The binder covers a largely helical surface of a DUF4142 domain-containing protein from Hymenobacter, where nonpolar side chains lie among charged and polar ones. It is a 71-residue minibinder with two helices. All structures and binding effects described here are computed, and none is measured.

Target sequence, possibly one domain of the protein: MKTLPTLVFSLGLFLQQPSSLSAAPVRAAFAWQTSAAETAYTQLGNDAAAVVQRALGQTNDAAAIAILIGEGAKLQQRAQQLKPSYTQWISTLKPSQAEGVRRRVLSAGFTRYFGTLDTDPQLNNRIKQNPDLNKAIQNVMNTLGMAM

Starting binder sequence: EIEFEEFSFGPFGLWQAKMSIQFDADLYIAKRIKEGDLTKEEYKKVIKKAKKKIEKVEKKYEEYQKKKRKQ

In the starting model, binder helix 1 makes most of the contacts. Its F12 and W15 lie against target F114, and its D24 pairs with target R102. Helix 2 reaches target K128, N134 and M148. Each step modifies the best design so far, called the reference, and is compared with it. Substitutions always refer to the binder.

The first step combines I47T and Y61F in helix 2, and the result is expected to be a weaker binder. Position 47 makes no steady contact with the target as either residue. Binder Y61 hydrogen-bonds to target N134, whereas phenylalanine lacks the hydroxyl and keeps no stable contact. The missing bond is a plausible cause, although an effect of T47 on the binder's own fold cannot be excluded.

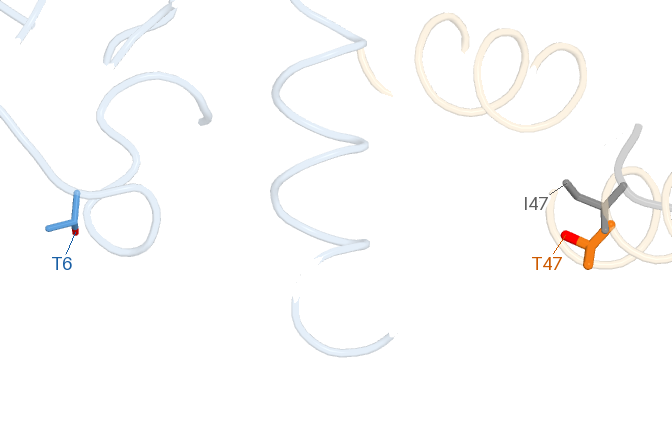
Substitution I47T is shown with target T6, with the old side chain in gray, the new one in orange and the target in blue. Only one of the repeated predictions is pictured each time, with dashes for its possible hydrogen bonds; a bond that most other predictions lack is treated as absent in the text.

L27F, in helix 1, gives a predicted gain. Leucine touches only target A98, while the larger ring also lies against E99 and R102, whose side chains offer nonpolar stretches below their charged tips. The binder shifts, and its R69 meets target P131. The benefit may come from the broader contact or from this repositioning. The design with F27 becomes the reference.

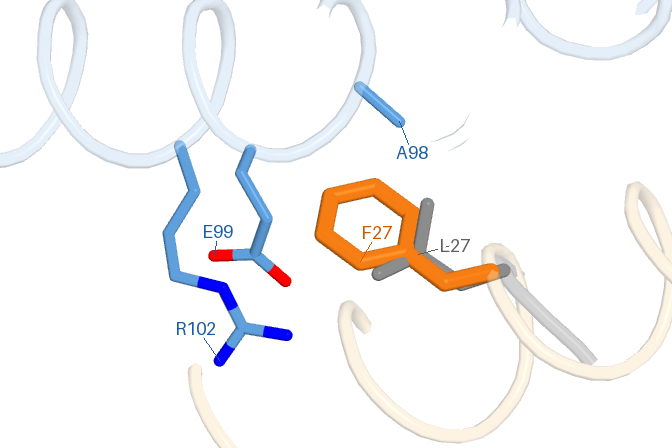
L27F is shown with target A98, E99 and R102.

S20A, also in helix 1, is expected to hurt. Serine and alanine both only graze target R102, so the local contacts do not explain the result. The binder moves, losing the contacts of its W15, M19 and Y61 with target L144, M148 and N134, respectively. New contacts elsewhere, including a hydrogen bond from binder K18 to target Q138, apparently do not compensate.

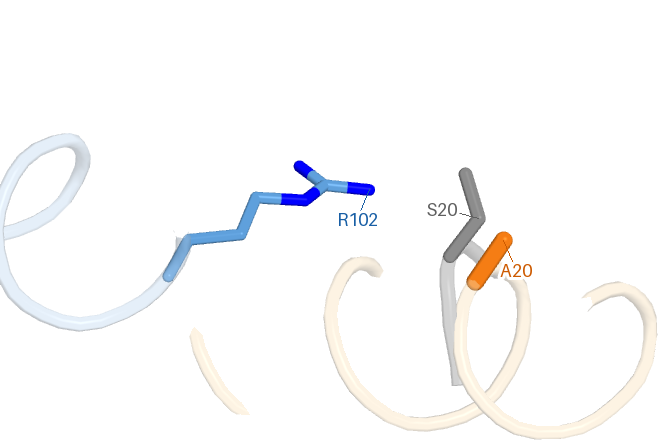
S20A is shown beside target R102.

With P11L at the start of helix 1 and K68E at the end of helix 2, the design is more likely to bind, by the model. Binder P11 rests on target L117 and I127, with a backbone hydrogen bond to Q138. Leucine instead lies against target I127, I137 and Q138, and its backbone, which has the amide hydrogen that proline lacks, bonds to D118. Binder K68 has no steady contact in the reference, but glutamate forms a salt bridge with target K128. In the shifted pose, binder W15 also reaches target F110. Either substitution could account for the gain, and both are carried forward.

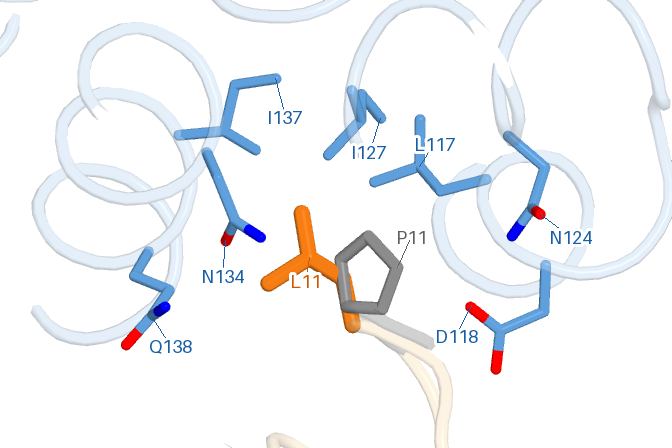
P11L is shown among target residues including L117, D118, I127, I137 and Q138.

G10R, in the loop before helix 1, together with Y61L gives a large predicted loss. In the reference, binder G10 lies at the edge of target D118, and Y61 both touches and hydrogen-bonds to target N134. The variant has no reliably modelled position on the target, so its contacts cannot be read. Removing the tyrosine may be responsible, as may replacing a flexible glycine with a bulky residue.

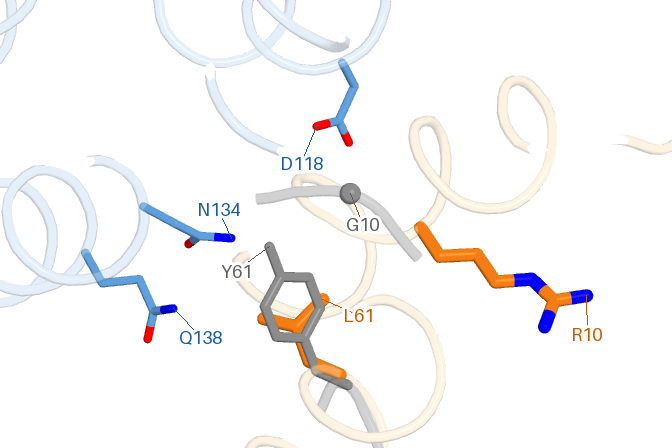
G10R and Y61L are shown with target D118, N134 and Q138, with the variant overlaid on the reference pose.

S20Q leaves predicted binding about the same. The longer amide side chain forms a hydrogen bond with target R102, which serine hardly reaches. However, the pose shifts and binder W15 loses target F110, so the two changes may offset each other. The reference keeps S20.

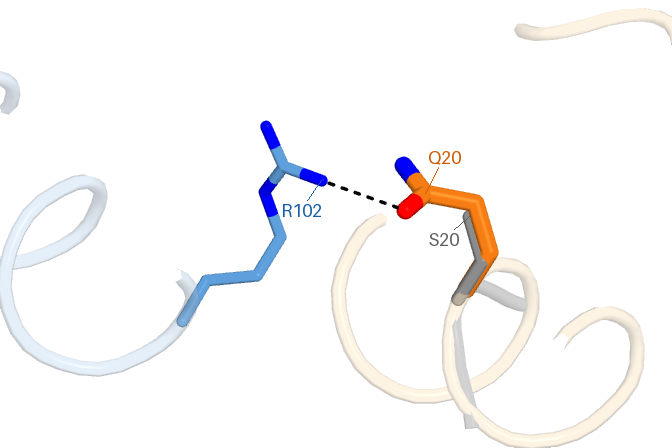
S20Q is shown with target R102.

The next step pairs D26Q and K34E in helix 1, and is expected to yield a stronger binder. Aspartate 26 scarcely reaches target I90, whereas the longer, uncharged glutamine rests against it, a reasonable match for a nonpolar neighbor. Binder K34 hydrogen-bonds to the backbone of target T92 and L93, and glutamate gives up those bonds to lie against P95. As the binder shifts, its F27 leaves target A98 and R102 to sit on P95 and E99, and its S8 bonds to target D118. The two contributions cannot be separated, and both substitutions enter the reference.

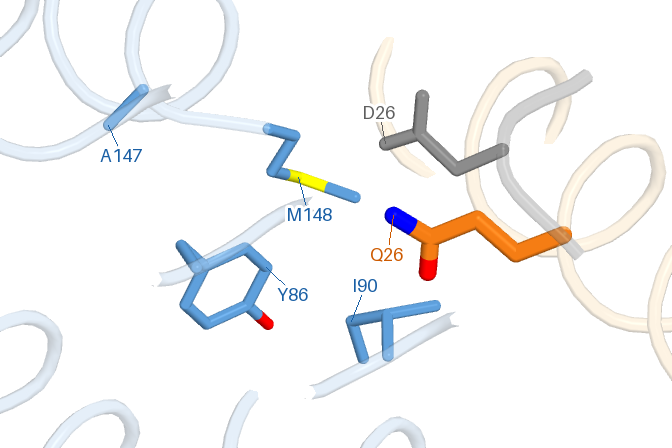
D26Q is shown with target Y86, I90, A147 and M148.

F12G in helix 1, combined with Y61H, is expected to hurt. The ring of binder F12 covers target T111, F114, G115 and D118, and glycine retains only the backbone hydrogen bond to D118. Histidine 61 still bonds to target N134 but no longer lies against it as tyrosine does. Both positions give up contact area, so this step alone cannot show which matters.

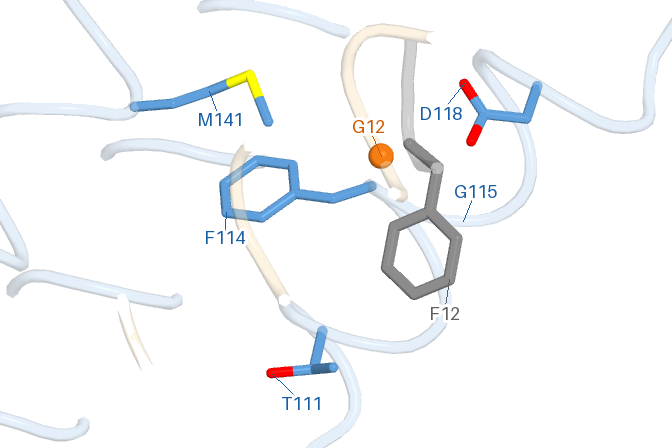
F12G is shown with target T111, F114, G115, D118 and M141.

Q16I and A30L, both in helix 1, produce no clear predicted change. Binder Q16 has no steady partner, and isoleucine only brushes target L106. At position 30, alanine touches target P95, while leucine extends to I90, S91 and L93 as well. The added contact brings no evident benefit, and neither substitution is kept.

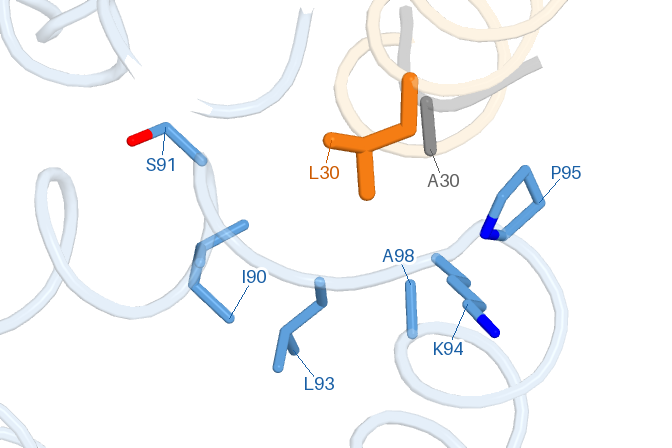
A30L is shown with target residues including I90, S91, L93 and P95.

A30L alone is likewise expected to be neutral. Leucine adds target I90 and S91 to the contact with P95, but the pose shifts and binder Q26 loses its place on I90. The larger side chain may simply exchange one contact for another.

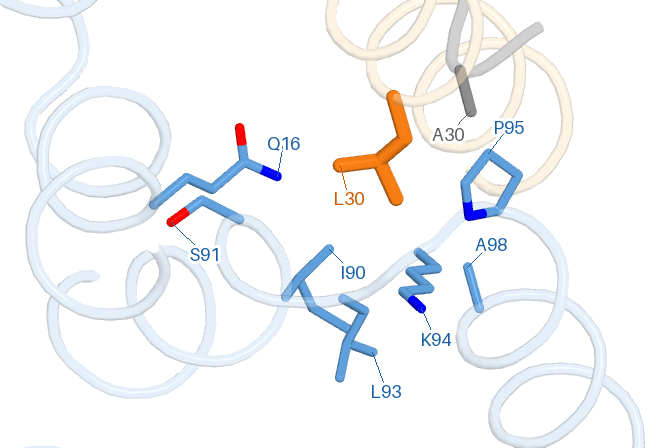
A30L is shown with target residues including I90, S91, P95 and A98.

A design carrying F12M and I33R, both in helix 1, is less likely to bind, by the model. Methionine preserves the contacts of phenylalanine with target F114, G115 and D118, but not with T111. Position 33 only grazes target S91 as either residue. Nearby, binder A30 and E34 both leave target P95, and at the other end binder S8 loses its bond to target D118. The cause could lie with either substitution.

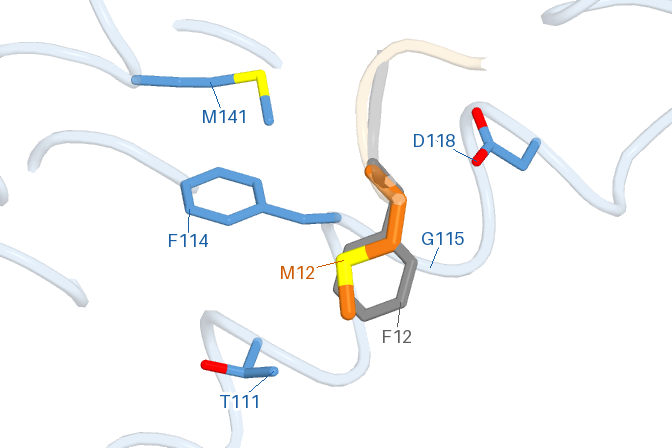
F12M is shown with target T111, F114, G115, D118 and M141.

K51Q, in helix 2, has no appreciable predicted effect. Neither lysine nor glutamine makes steady contact with the target, and both are polar residues that suit a helix. The reference is unchanged.

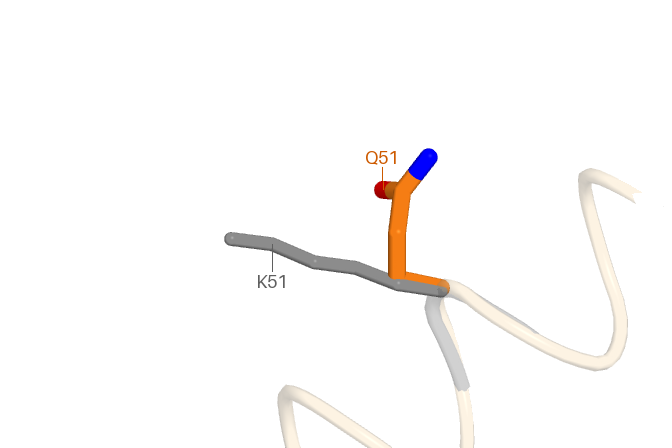
K51Q is shown, with no target residue close enough to be drawn.

F27I is expected neither to help nor to hurt. Isoleucine keeps the contact with target E99 and trades P95 for A98, while binder M19 regains target L144. Despite the earlier gain from phenylalanine, an aromatic ring appears unnecessary here in the current reference, which nonetheless retains F27.

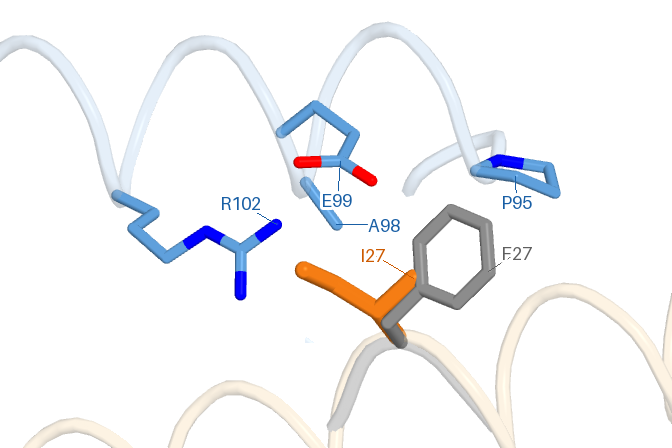
F27I is shown with target P95, A98, E99 and R102.

Q22L in helix 1, together with K51Q, leaves predicted binding essentially level. Binder Q22 lies against target G145 and M148 and hydrogen-bonds to the backbone of G145. Leucine keeps the surface contacts but cannot make the bond, and position 51 again has no target partner.

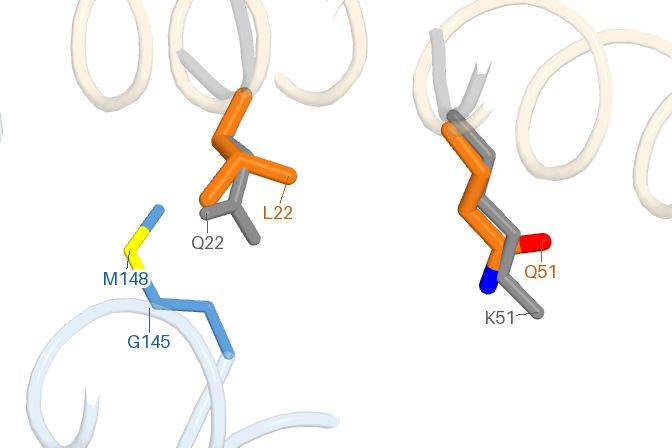
Q22L and K51Q are shown with target G145 and M148.

F12I and K31Y, both in helix 1, give a predicted loss. Like methionine, isoleucine 12 keeps target F114, G115 and D118 and misses T111. Binder K31 skims target P95, and tyrosine finds no steady contact. The pose shifts, separating binder S8 from target D118 and binder L11 from target N134 and I137, although L11 picks up L117. This rearrangement may underlie the loss, but it cannot be assigned to one substitution.

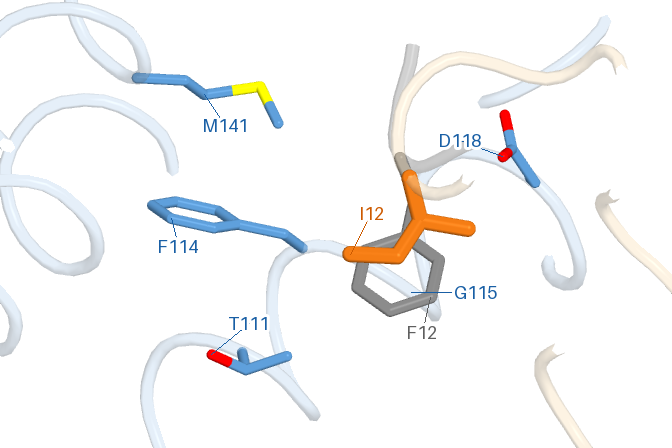
F12I is shown with target T111, F114, G115, D118 and M141.

Q22L alone makes little difference to predicted binding. Leucine again rests on target G145 and M148 without the hydrogen bond. The bond therefore seems dispensable, or is balanced by a nonpolar side chain next to methionine. The reference keeps Q22.

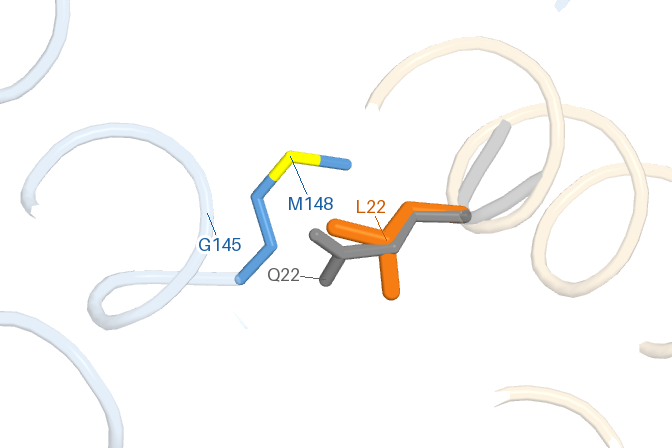
Q22L is shown with target G145 and M148.

F12G alone is expected to bind about as well as the reference. All the ring's contacts disappear, but the backbone bond to target D118 persists and binder L11 gains target M141, which may compensate. The earlier loss with F12G and Y61H thus points to Y61H or to the combination. It also cautions against blaming position 12 for the losses in the methionine and isoleucine variants. F12 stays in the reference.

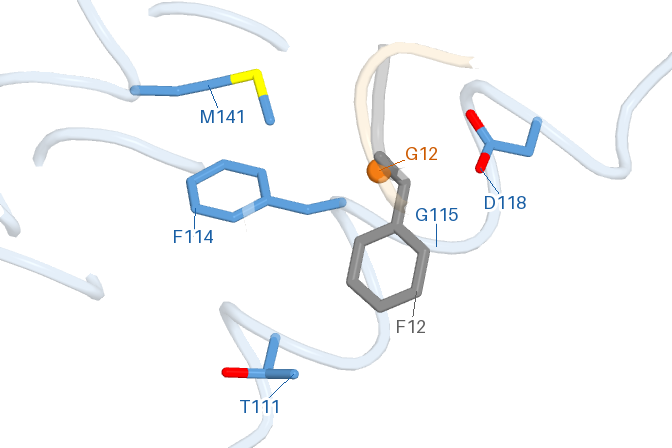
F12G is shown with target T111, F114, G115, D118 and M141.

F27R with A30L results in no clear predicted gain or loss. Phenylalanine 27 lies on target P95 and E99, whereas arginine only skims E99 and forms no salt bridge despite the opposite charge. Leucine 30 contacts target I90 and S91 in place of P95. This part of the interface appears to tolerate several arrangements, and neither substitution is adopted.

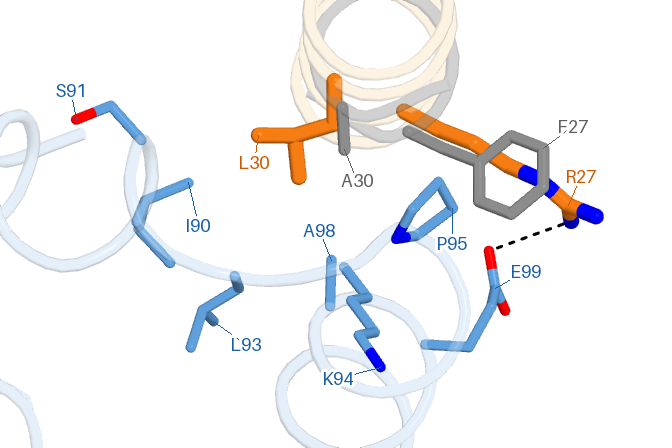
F27R and A30L are shown with target residues including I90, S91, P95 and E99.

The best design overall carries P11L, D26Q, L27F, K34E and K68E. It is expected to be a much stronger binder than the starting design, and its interface is modelled with confidence. The salt bridge from binder E68 to target K128 is not among its steady contacts.

Final binder sequence: EIEFEEFSFGLFGLWQAKMSIQFDAQFYIAKRIEEGDLTKEEYKKVIKKAKKKIEKVEKKYEEYQKKERKQ

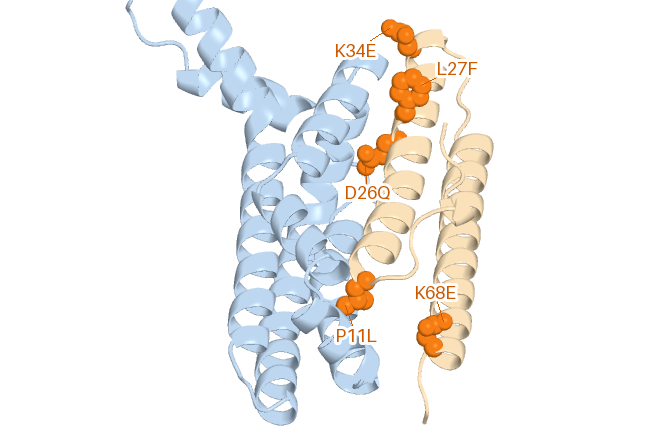
The final complex is shown with the target in pale blue, the binder in pale orange and the side chains that differ from the start as orange spheres.

For this target, the predictions favor a helix whose first turn, binder residues 11 to 13, offers backbone hydrogen bonds to target D118. Nonpolar side chains flank this site, with binder L11 against target I127 and I137, and binder W15 against target F110, F114, M141 and L144. Further along, binder K18 bonds to target N142, and binder F23 and D24 meet target R102 with a ring and a negative charge. The roles of W15, K18, F23 and D24 rest on modelled contacts alone, since none is varied. Near target I90, P95 and E99, the favored binder set is Q26, F27 and E34, though isoleucine serves about as well at 27. On helix 2, tyrosine at 61 is favored for both bonding to and lying against target N134. Every design that replaces it is predicted to be weaker, although each has a second substitution.

The predictions argue against alanine at binder position 20 and, less certainly, against G10R, K31Y and I33R, which appear only in pairs. Binder positions 12, 22, 30 and 51 each tolerate a substitution, and neither extra bulk at 30 nor an added hydrogen bond at 20 improves predicted binding by itself.